# Fitting a two-helix minibinder to Pseudomonas SirB1

A histidine marks one end of this site on the Pseudomonas protein SirB1. From there, a mostly helical strip of leucines runs to a methionine and a proline, with charged residues along the edges. Every structure and outcome here was predicted by a model, with no experimental check.

Target sequence: MIRQFGPTMQLRAEHMTRATPTSMLQRLSRNLRHLHQINDDFLAALKDADRIVELGQATSGDHLARASLYQLLECPQAERFDLERALLLSEDPLQRIELAERLSRLPANHSVH

Starting binder: MKKKKKAKKALKSYLAKREIIEEYMAIAEEDGDEEVYEILYELLKETAGTIESLIKEIKKLSK

Computed backbone of the complex, before any changes:
């Protein structure tokens, strides 16, 4: 009679666990980004993606999500920046190969200087 | 017709956004996280303004 304490109990405990202020705001912002993406409001989704990065603990996945928004918005220089950040933060060898491939398909980065 | 349907879909989405923000505000208030609460309050104000604009748009399209 041990299945009563399983994943269901643990999931409820995690719901009640206090998050750090940054992690709470990032979780909210990820939810809101997703909400706006499914409604095709990519500019609103970008605002939430920006907040996630501004909070200072963005993951590789957070940068990848913002890069995908910039791709949809046809902003390849901003997309490249986020893909480079995502690659820097990635610890998954397969993901790193995929990110490098995606970067190679973007236009060259031409600065005025 | 199409504009009204699109506006109603957006309104439903922003009402859900407001509920999510309010849930996080309650957590921040309980925890005493004033800085987090202020950030959420500003986001709530922006969301409320968008909801009001959508309601006006839907009423205008219903005339």
């Amino acid at each position: 009679m041990i299945r009563q304490f399983g994943p269901t109990m643990q999931l409820r405990a995690e719901h009640m666990t206090r998050a750090t202020p940054t992690s709470m705001l990032q979780r909210l912002s990820r939810n809101l980004r997703h909400l706006h993406q499914i409604n095709d409001d990519f500019l609103a989704a970008l605002k939430d993606a920006d907040r996630i990065v501004e909070l200072g603990q963005a993951t590789s996945g957070d940068h990848l999500a913002r890069a995908s928004l910039y791709q949809l918005l046809e902003c390849p220089q901003a997309e490249r920046f986020d893909l480079e950040r995502a690659l820097l933060l990635s610890e998954d060898p397969l993901q790193r190969i995929e990110l490098a491939e995606r970067l190679s398909r973007l236009p060259a980065n031409h600065s005025v200087h | 017709m199409k504009k009204k349907k699109k506006a109603k879909k957006a309104l439903k989405s922003y009402l859900a956004k407001r509920e999510i923000i309010e849930e996080y505000m309650a957590i921040a208030e309980e925890d005493g996280d004033e800085e987090v609460y202020e950030i959420l309050y500003e986001l709530l104000k922006e969301t409320a303004g968008t909801i009001e604009s959508l309601i006006k748009e839907i009423k205008k399209l219903s005339k």

The binder began with Ser13, Tyr14 and Lys17 of helix 1 near the target's His36 and Asn39. Its Ile20, Tyr24 and Ile27 followed the hydrophobic strip, and its Asp31 paired with the target's Arg18. Helix 2 set Val36, Ile39 and Leu40 against the target's Leu25. Each mutant was built from the incumbent, the best design so far, and compared with it. All swaps were in the binder.

## The two ends of the hydrophobic strip

Under p.Ser13Thr, the predicted affinity moved upward. Serine had hydrogen bonded to the target's Asn39. Threonine kept that bond and also packed against the target's Leu35 and Asn39, so its extra methyl probably suited this boundary between polar and greasy surface. This mutant became the incumbent.

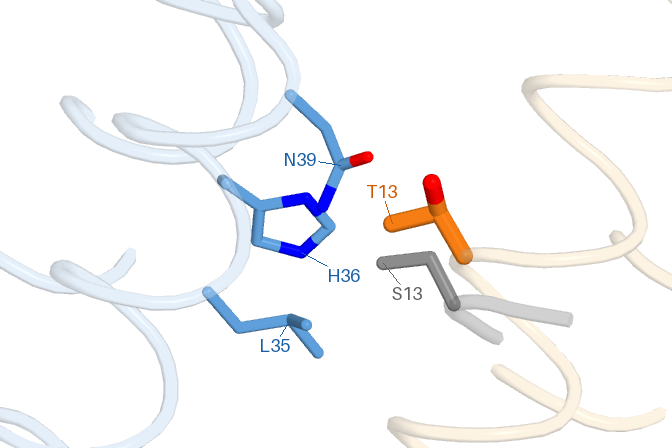
The p.Ser13Thr swap beside target Leu35, His36 and Asn39, with the old side chain gray, the new one orange and target residues blue. Here and below, any dashes link polar atoms that lie close in one sampled model; a bond that most other predictions lack is treated as absent in the text.

Helix 2 received p.Val36Ala, and the computed outcome for binding was a decline. Valine had rested on the target's Pro21 and Leu25, whereas alanine only grazed them and nearby Met24. The binder's Asp33 picked up contact with that proline, apparently too little to replace the lost packing in this background. Valine stayed.

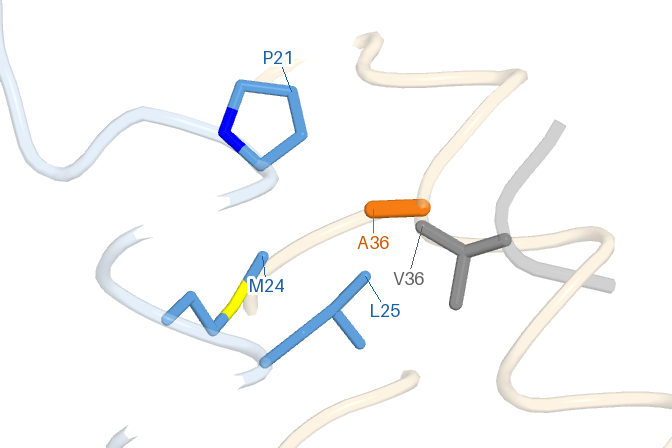
The p.Val36Ala swap near target Pro21, Met24 and Leu25.

The prediction for p.Lys17Met + p.Ile39Leu was strongly affinity-reducing. The model could no longer place the binder with confidence. Lys17 had lain against the target's Leu32 and hydrogen bonded to its His36, while Ile39 had covered its Leu25. Methionine lacks lysine's donor group and leucine branches differently from isoleucine, so either could have been responsible. Both were dropped.

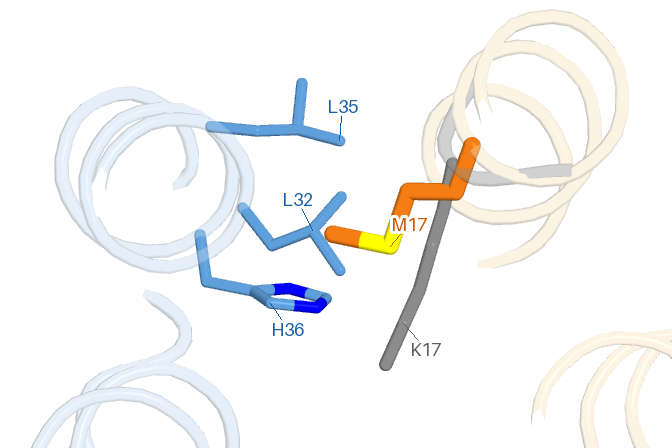
The p.Lys17Met swap near target Leu32, Leu35 and His36, with the mutant laid onto the earlier pose.

Under p.Tyr14Arg, modelled affinity fell. The tyrosine on helix 1 had packed against the target's His36, and arginine exchanged that for a salt bridge to the target's Asp41. An exposed ion pair competes with water and may have been worth less than a ring against the histidine. Tyrosine was retained.

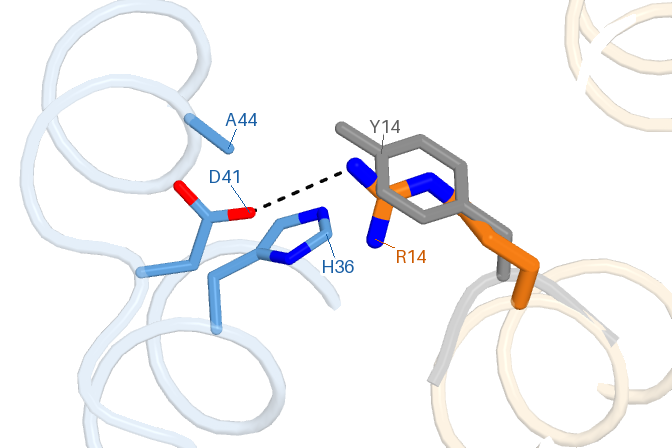
The p.Tyr14Arg swap beside target His36, Asp41 and Ala44.

With p.Tyr24Glu, further along helix 1, the expected result for binding was a steep decline. No reliable pose emerged. Tyrosine had covered the target's Met24 and Leu28, and a carboxylate there would probably be costly to bury while replacing little of the ring's surface. The incumbent stood.

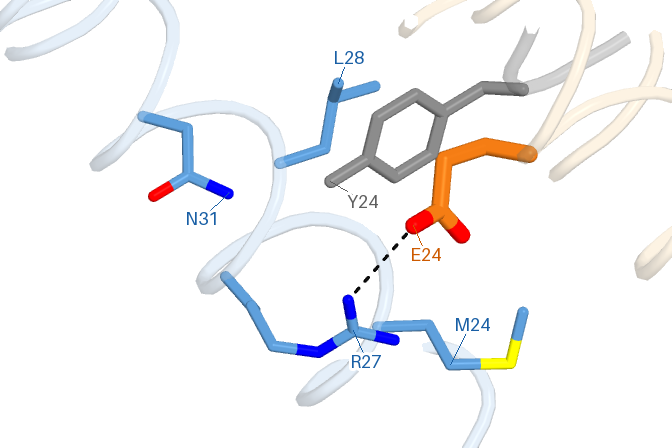
The p.Tyr24Glu swap near target Met24, Arg27, Leu28 and Asn31.

## Around the target's central leucines

The model classed p.Leu40Phe as affinity-reducing. In the incumbent, this helix 2 leucine only brushed the target's Leu25 and Leu28. Phenylalanine packed on both and reached the target's Met24, so the contacts alone did not explain the loss. The ring may have been an awkward fit, and it was not kept.

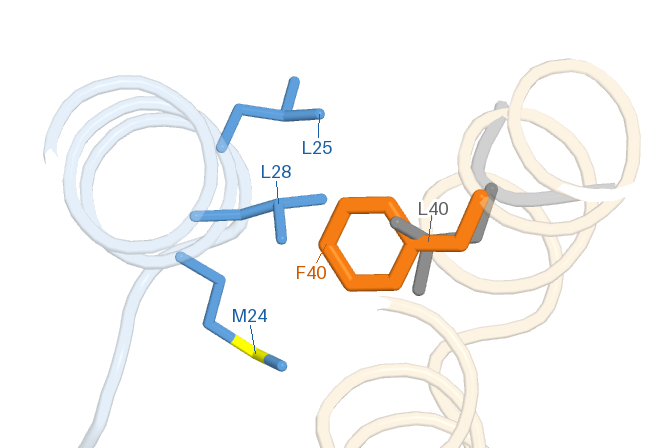
The p.Leu40Phe swap beside target Met24, Leu25 and Leu28.

Under p.Leu40Ile, predicted affinity rose sharply. Isoleucine turned leucine's glancing contacts into packing against the target's Leu25 and Leu28. On helix 1, Lys17 also gained contact with the target's Leu35, and Ile21 with its Leu32. Leucine and isoleucine are about the same size, so the branch near the backbone probably let both helices seat better. This became the incumbent.

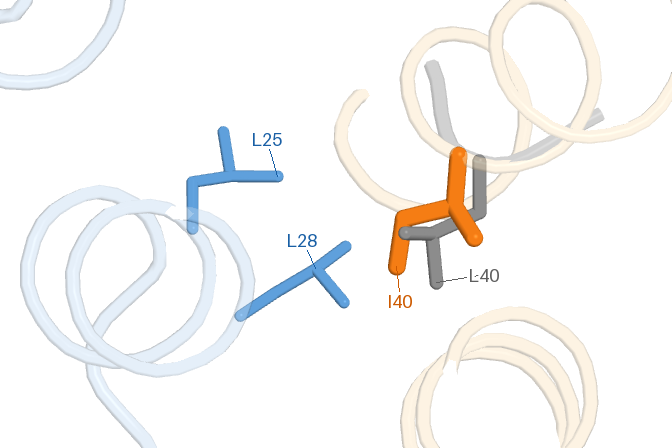
The p.Leu40Ile swap against target Leu25 and Leu28.

The binder then took p.Ile21Trp + p.Ile39Met, with a large decline in computed binding. Tryptophan extended from the target's Leu32 to its Leu28 and Asn31, and methionine kept isoleucine's contact with its Leu25. However, the pose shifted. The binder's Lys6 and Lys9 reached the target's Asp40 and Ile38, respectively, while Thr13 lost the target's Asn39 and Tyr14 lost its His36. The bulky indole may have displaced helix 1, but neither swap was tested alone. Both were discarded.

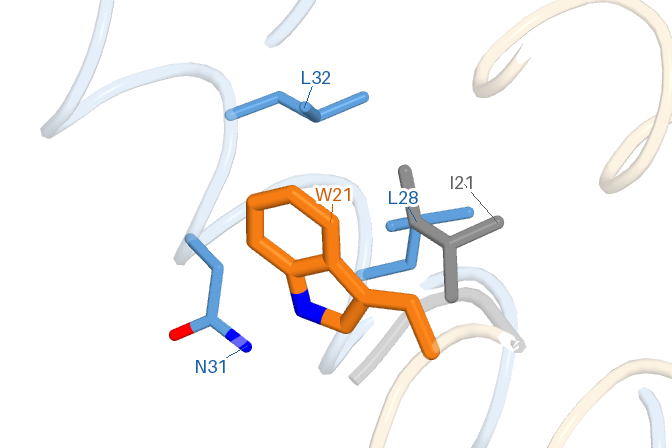
The p.Ile21Trp swap near target Leu28, Asn31 and Leu32, with the old binder laid onto the new pose.

## The loop and the rest of helix 2

The modelled verdict on p.Asp33Leu was strongly affinity-reducing. The binding pose became uncertain, although this loop aspartate had only skimmed the target's Pro21. So light a contact could not account for the result. Aspartate often stabilizes turns and helix starts, and it may have helped shape the link between the binder's helices. It stayed.

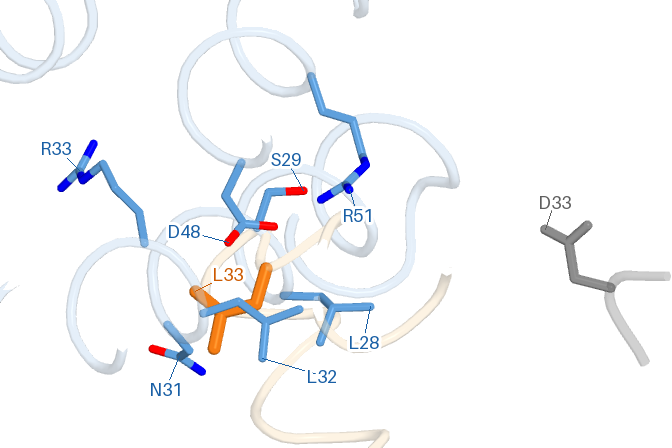
The p.Asp33Leu swap, with the mutant laid onto the earlier pose and target Leu28, Ser29, Asn31, Leu32, Arg33, Asp48 and Arg51 drawn.

Under p.Leu43Met, expected affinity hardly moved. Leucine had packed against the target's Arg51, and the flexible methionine did the same while also reaching the target's Leu28. Either hydrophobic side chain seemed adequate here, and the incumbent kept leucine.

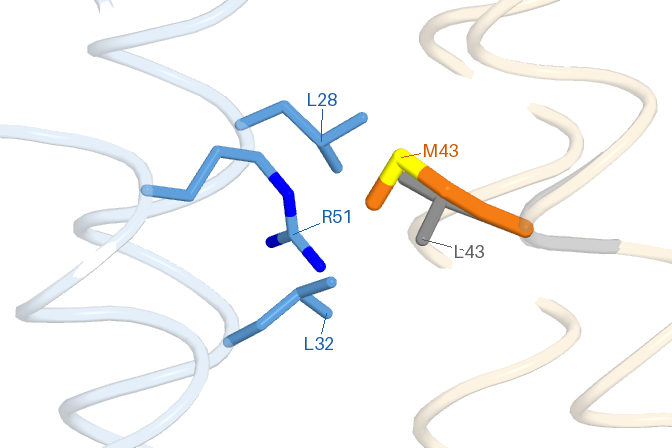
The p.Leu43Met swap beside target Leu28, Leu32 and Arg51, with the old binder laid onto the new pose.

Near the end of helix 2, p.Ile58Val left predicted binding essentially unchanged. Neither residue made a lasting contact with the target, and the binder appeared to tolerate the loss of a methyl. The swap was not adopted.

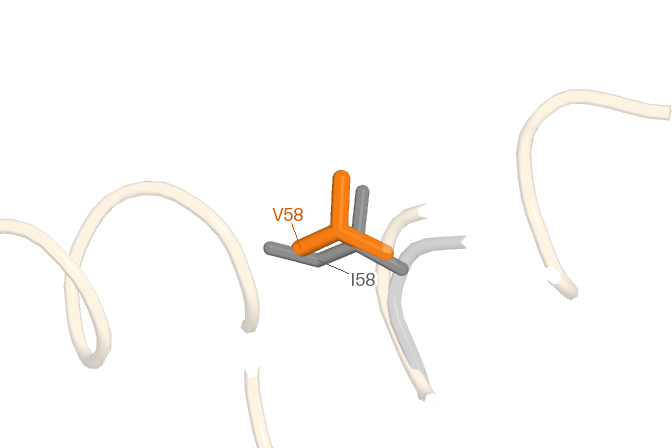
The p.Ile58Val swap, with no target residue close enough to draw.

## The charged rim and the proline end

The computed call on p.Lys9Arg was affinity-neutral. Both side chains made only marginal contact with the target's Asn39 from early in helix 1. Charge was preserved and nothing new was engaged, so the incumbent remained.

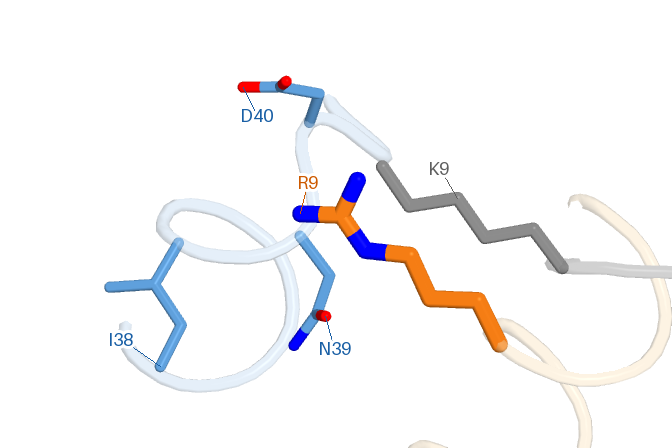
The p.Lys9Arg swap near target Ile38, Asn39 and Asp40.

Under p.Lys9Glu + p.Tyr14Phe, modelled affinity dropped steeply. Glutamate gave up lysine's faint contact with the target's Asn39. Phenylalanine still packed on the target's His36, but the binder's Lys17 lost contact with the target's Leu35. A negative charge near the target's Asp40 and Asp41 could have been unfavorable, or the tyrosine hydroxyl could have mattered. The pair could not be disentangled and was dropped.

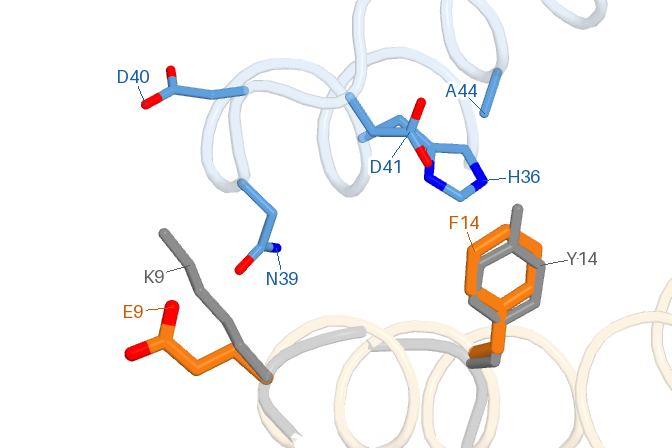
The p.Tyr14Phe and p.Lys9Glu swaps near target His36, Asn39, Asp40, Asp41 and Ala44.

Helix 2 was given p.Val36Ile + p.Glu46Thr, and predicted binding declined heavily. Isoleucine touched the same target residues as valine, Pro21 and Leu25, while threonine lost glutamate's salt bridge to the target's Lys47. Crowding at the first position and the lost ion pair at the second were both candidate causes. Neither swap went forward.

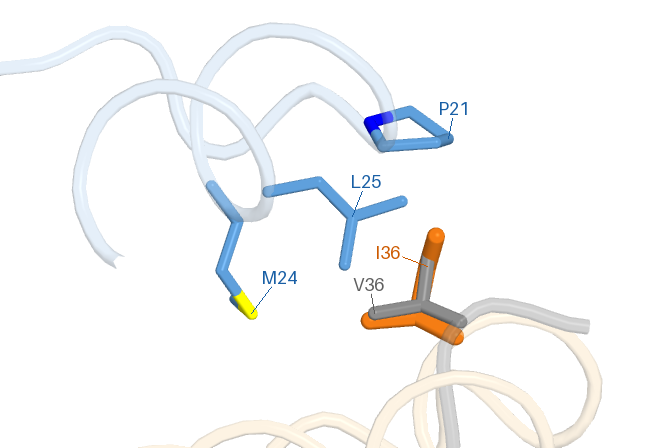
The p.Val36Ile swap beside target Pro21, Met24 and Leu25.

The prediction for p.Glu46Pro was affinity-neutral. Proline also gave up the bridge to the target's Lys47 and made no steady contact of its own, so that bridge looked dispensable. This cast some suspicion on Ile36 in the previous mutant, without isolating it. Glutamate stayed.

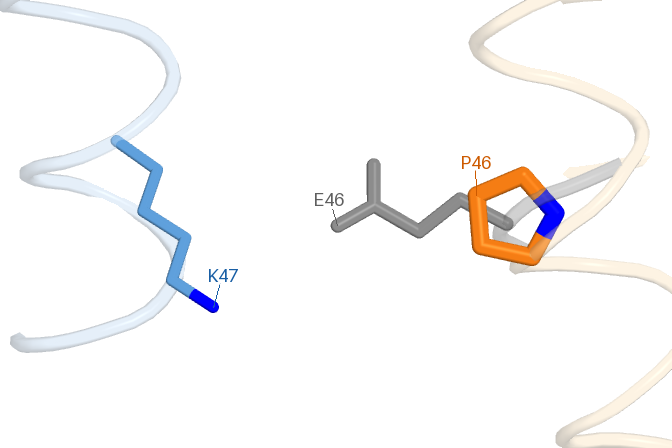
The p.Glu46Pro swap near target Lys47.

Under p.Val36Ala, now tried with Ile40 in the binder, computed affinity stayed about level. Alanine packed on the target's Pro21 but lost valine's contact with its Leu25. The same swap had been a setback alongside Leu40, so the better packing of Ile40 on that target leucine may have made valine less necessary. The incumbent was unchanged.

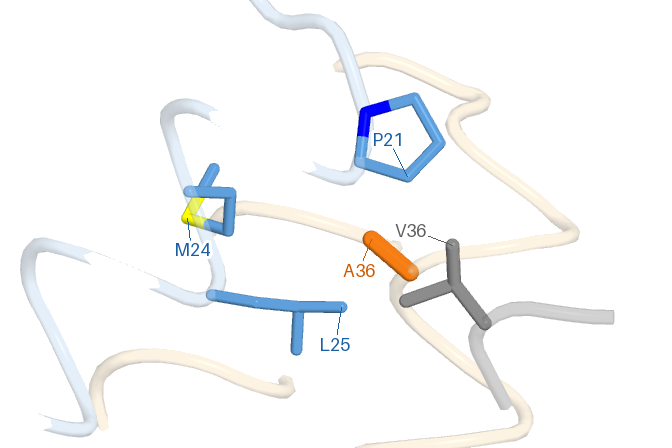
The p.Val36Ala swap in the Ile40 background, near target Pro21, Met24 and Leu25.

Helix 1 received p.Lys9Arg + p.Lys17Arg, and the expected outcome for binding was an improvement. Arg9 had no steady target contact. Like the lysine before it, Arg17 packed on the target's Leu32 and hydrogen bonded to its His36, and it added a salt bridge to the target's Asp48. That came with less packing on the target's Leu35 and His36, a like charge close to its Arg51, and loss of the hydrogen bond from the binder's Thr13 to the target's Asn39. Since p.Lys9Arg alone had been neutral, Arg17 was the likelier source of the gain, though it was never tried by itself. Both swaps were kept.

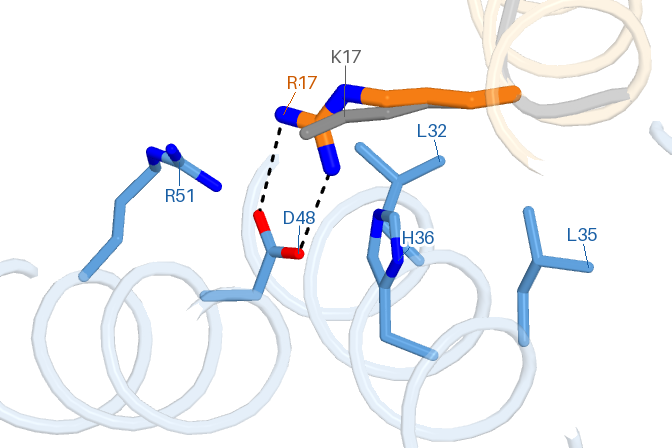
The p.Lys17Arg swap among target Leu32, Leu35, His36, Asp48 and Arg51, with the old binder laid onto the new pose.

## The whole interface

The best design carried p.Lys9Arg + p.Ser13Thr + p.Lys17Arg + p.Leu40Ile. It had a confidently modelled interface and was predicted to bind far better than the starting binder.

Final binder: MKKKKKAKRALKTYLARREIIEEYMAIAEEDGDEEVYEIIYELLKETAGTIESLIKEIKKLSK

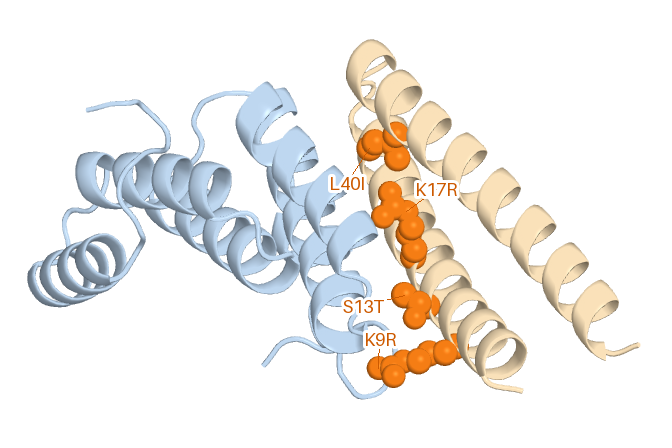
The final complex, with the target pale blue, the binder pale orange and side chains that differ from the start as orange spheres.

The predictions favored close hydrophobic cover of the target's Met24, Leu25, Leu28 and Leu32. On the binder, that meant an aromatic Tyr24 and a β-branched Ile40, supported by Ile20, Ile21, Ile27 and Ile39. Binder position 36 accepted valine or, with Ile40 present, alanine, and position 43 took leucine or methionine.

Around that core, the favored binder had Thr13 against the target's Leu35 and Asn39, a Tyr14 ring on its His36, and a long, positive Arg17 reaching both that histidine and the target's Asp48. The binder's Asp31 still paired with the target's Arg18, although it was never varied.

The predictions argued against glutamate at binder position 24, phenylalanine at 40, arginine at 14 and leucine in place of the loop's Asp33. Extra bulk at 21 or 36, replacements for Ile39, methionine at 17, phenylalanine at 14 and an acid at 9 were also suspect, but only on evidence from paired swaps. Overall, the model favored side chains that fitted the leucine strip while leaving helix 1 seated at the histidine.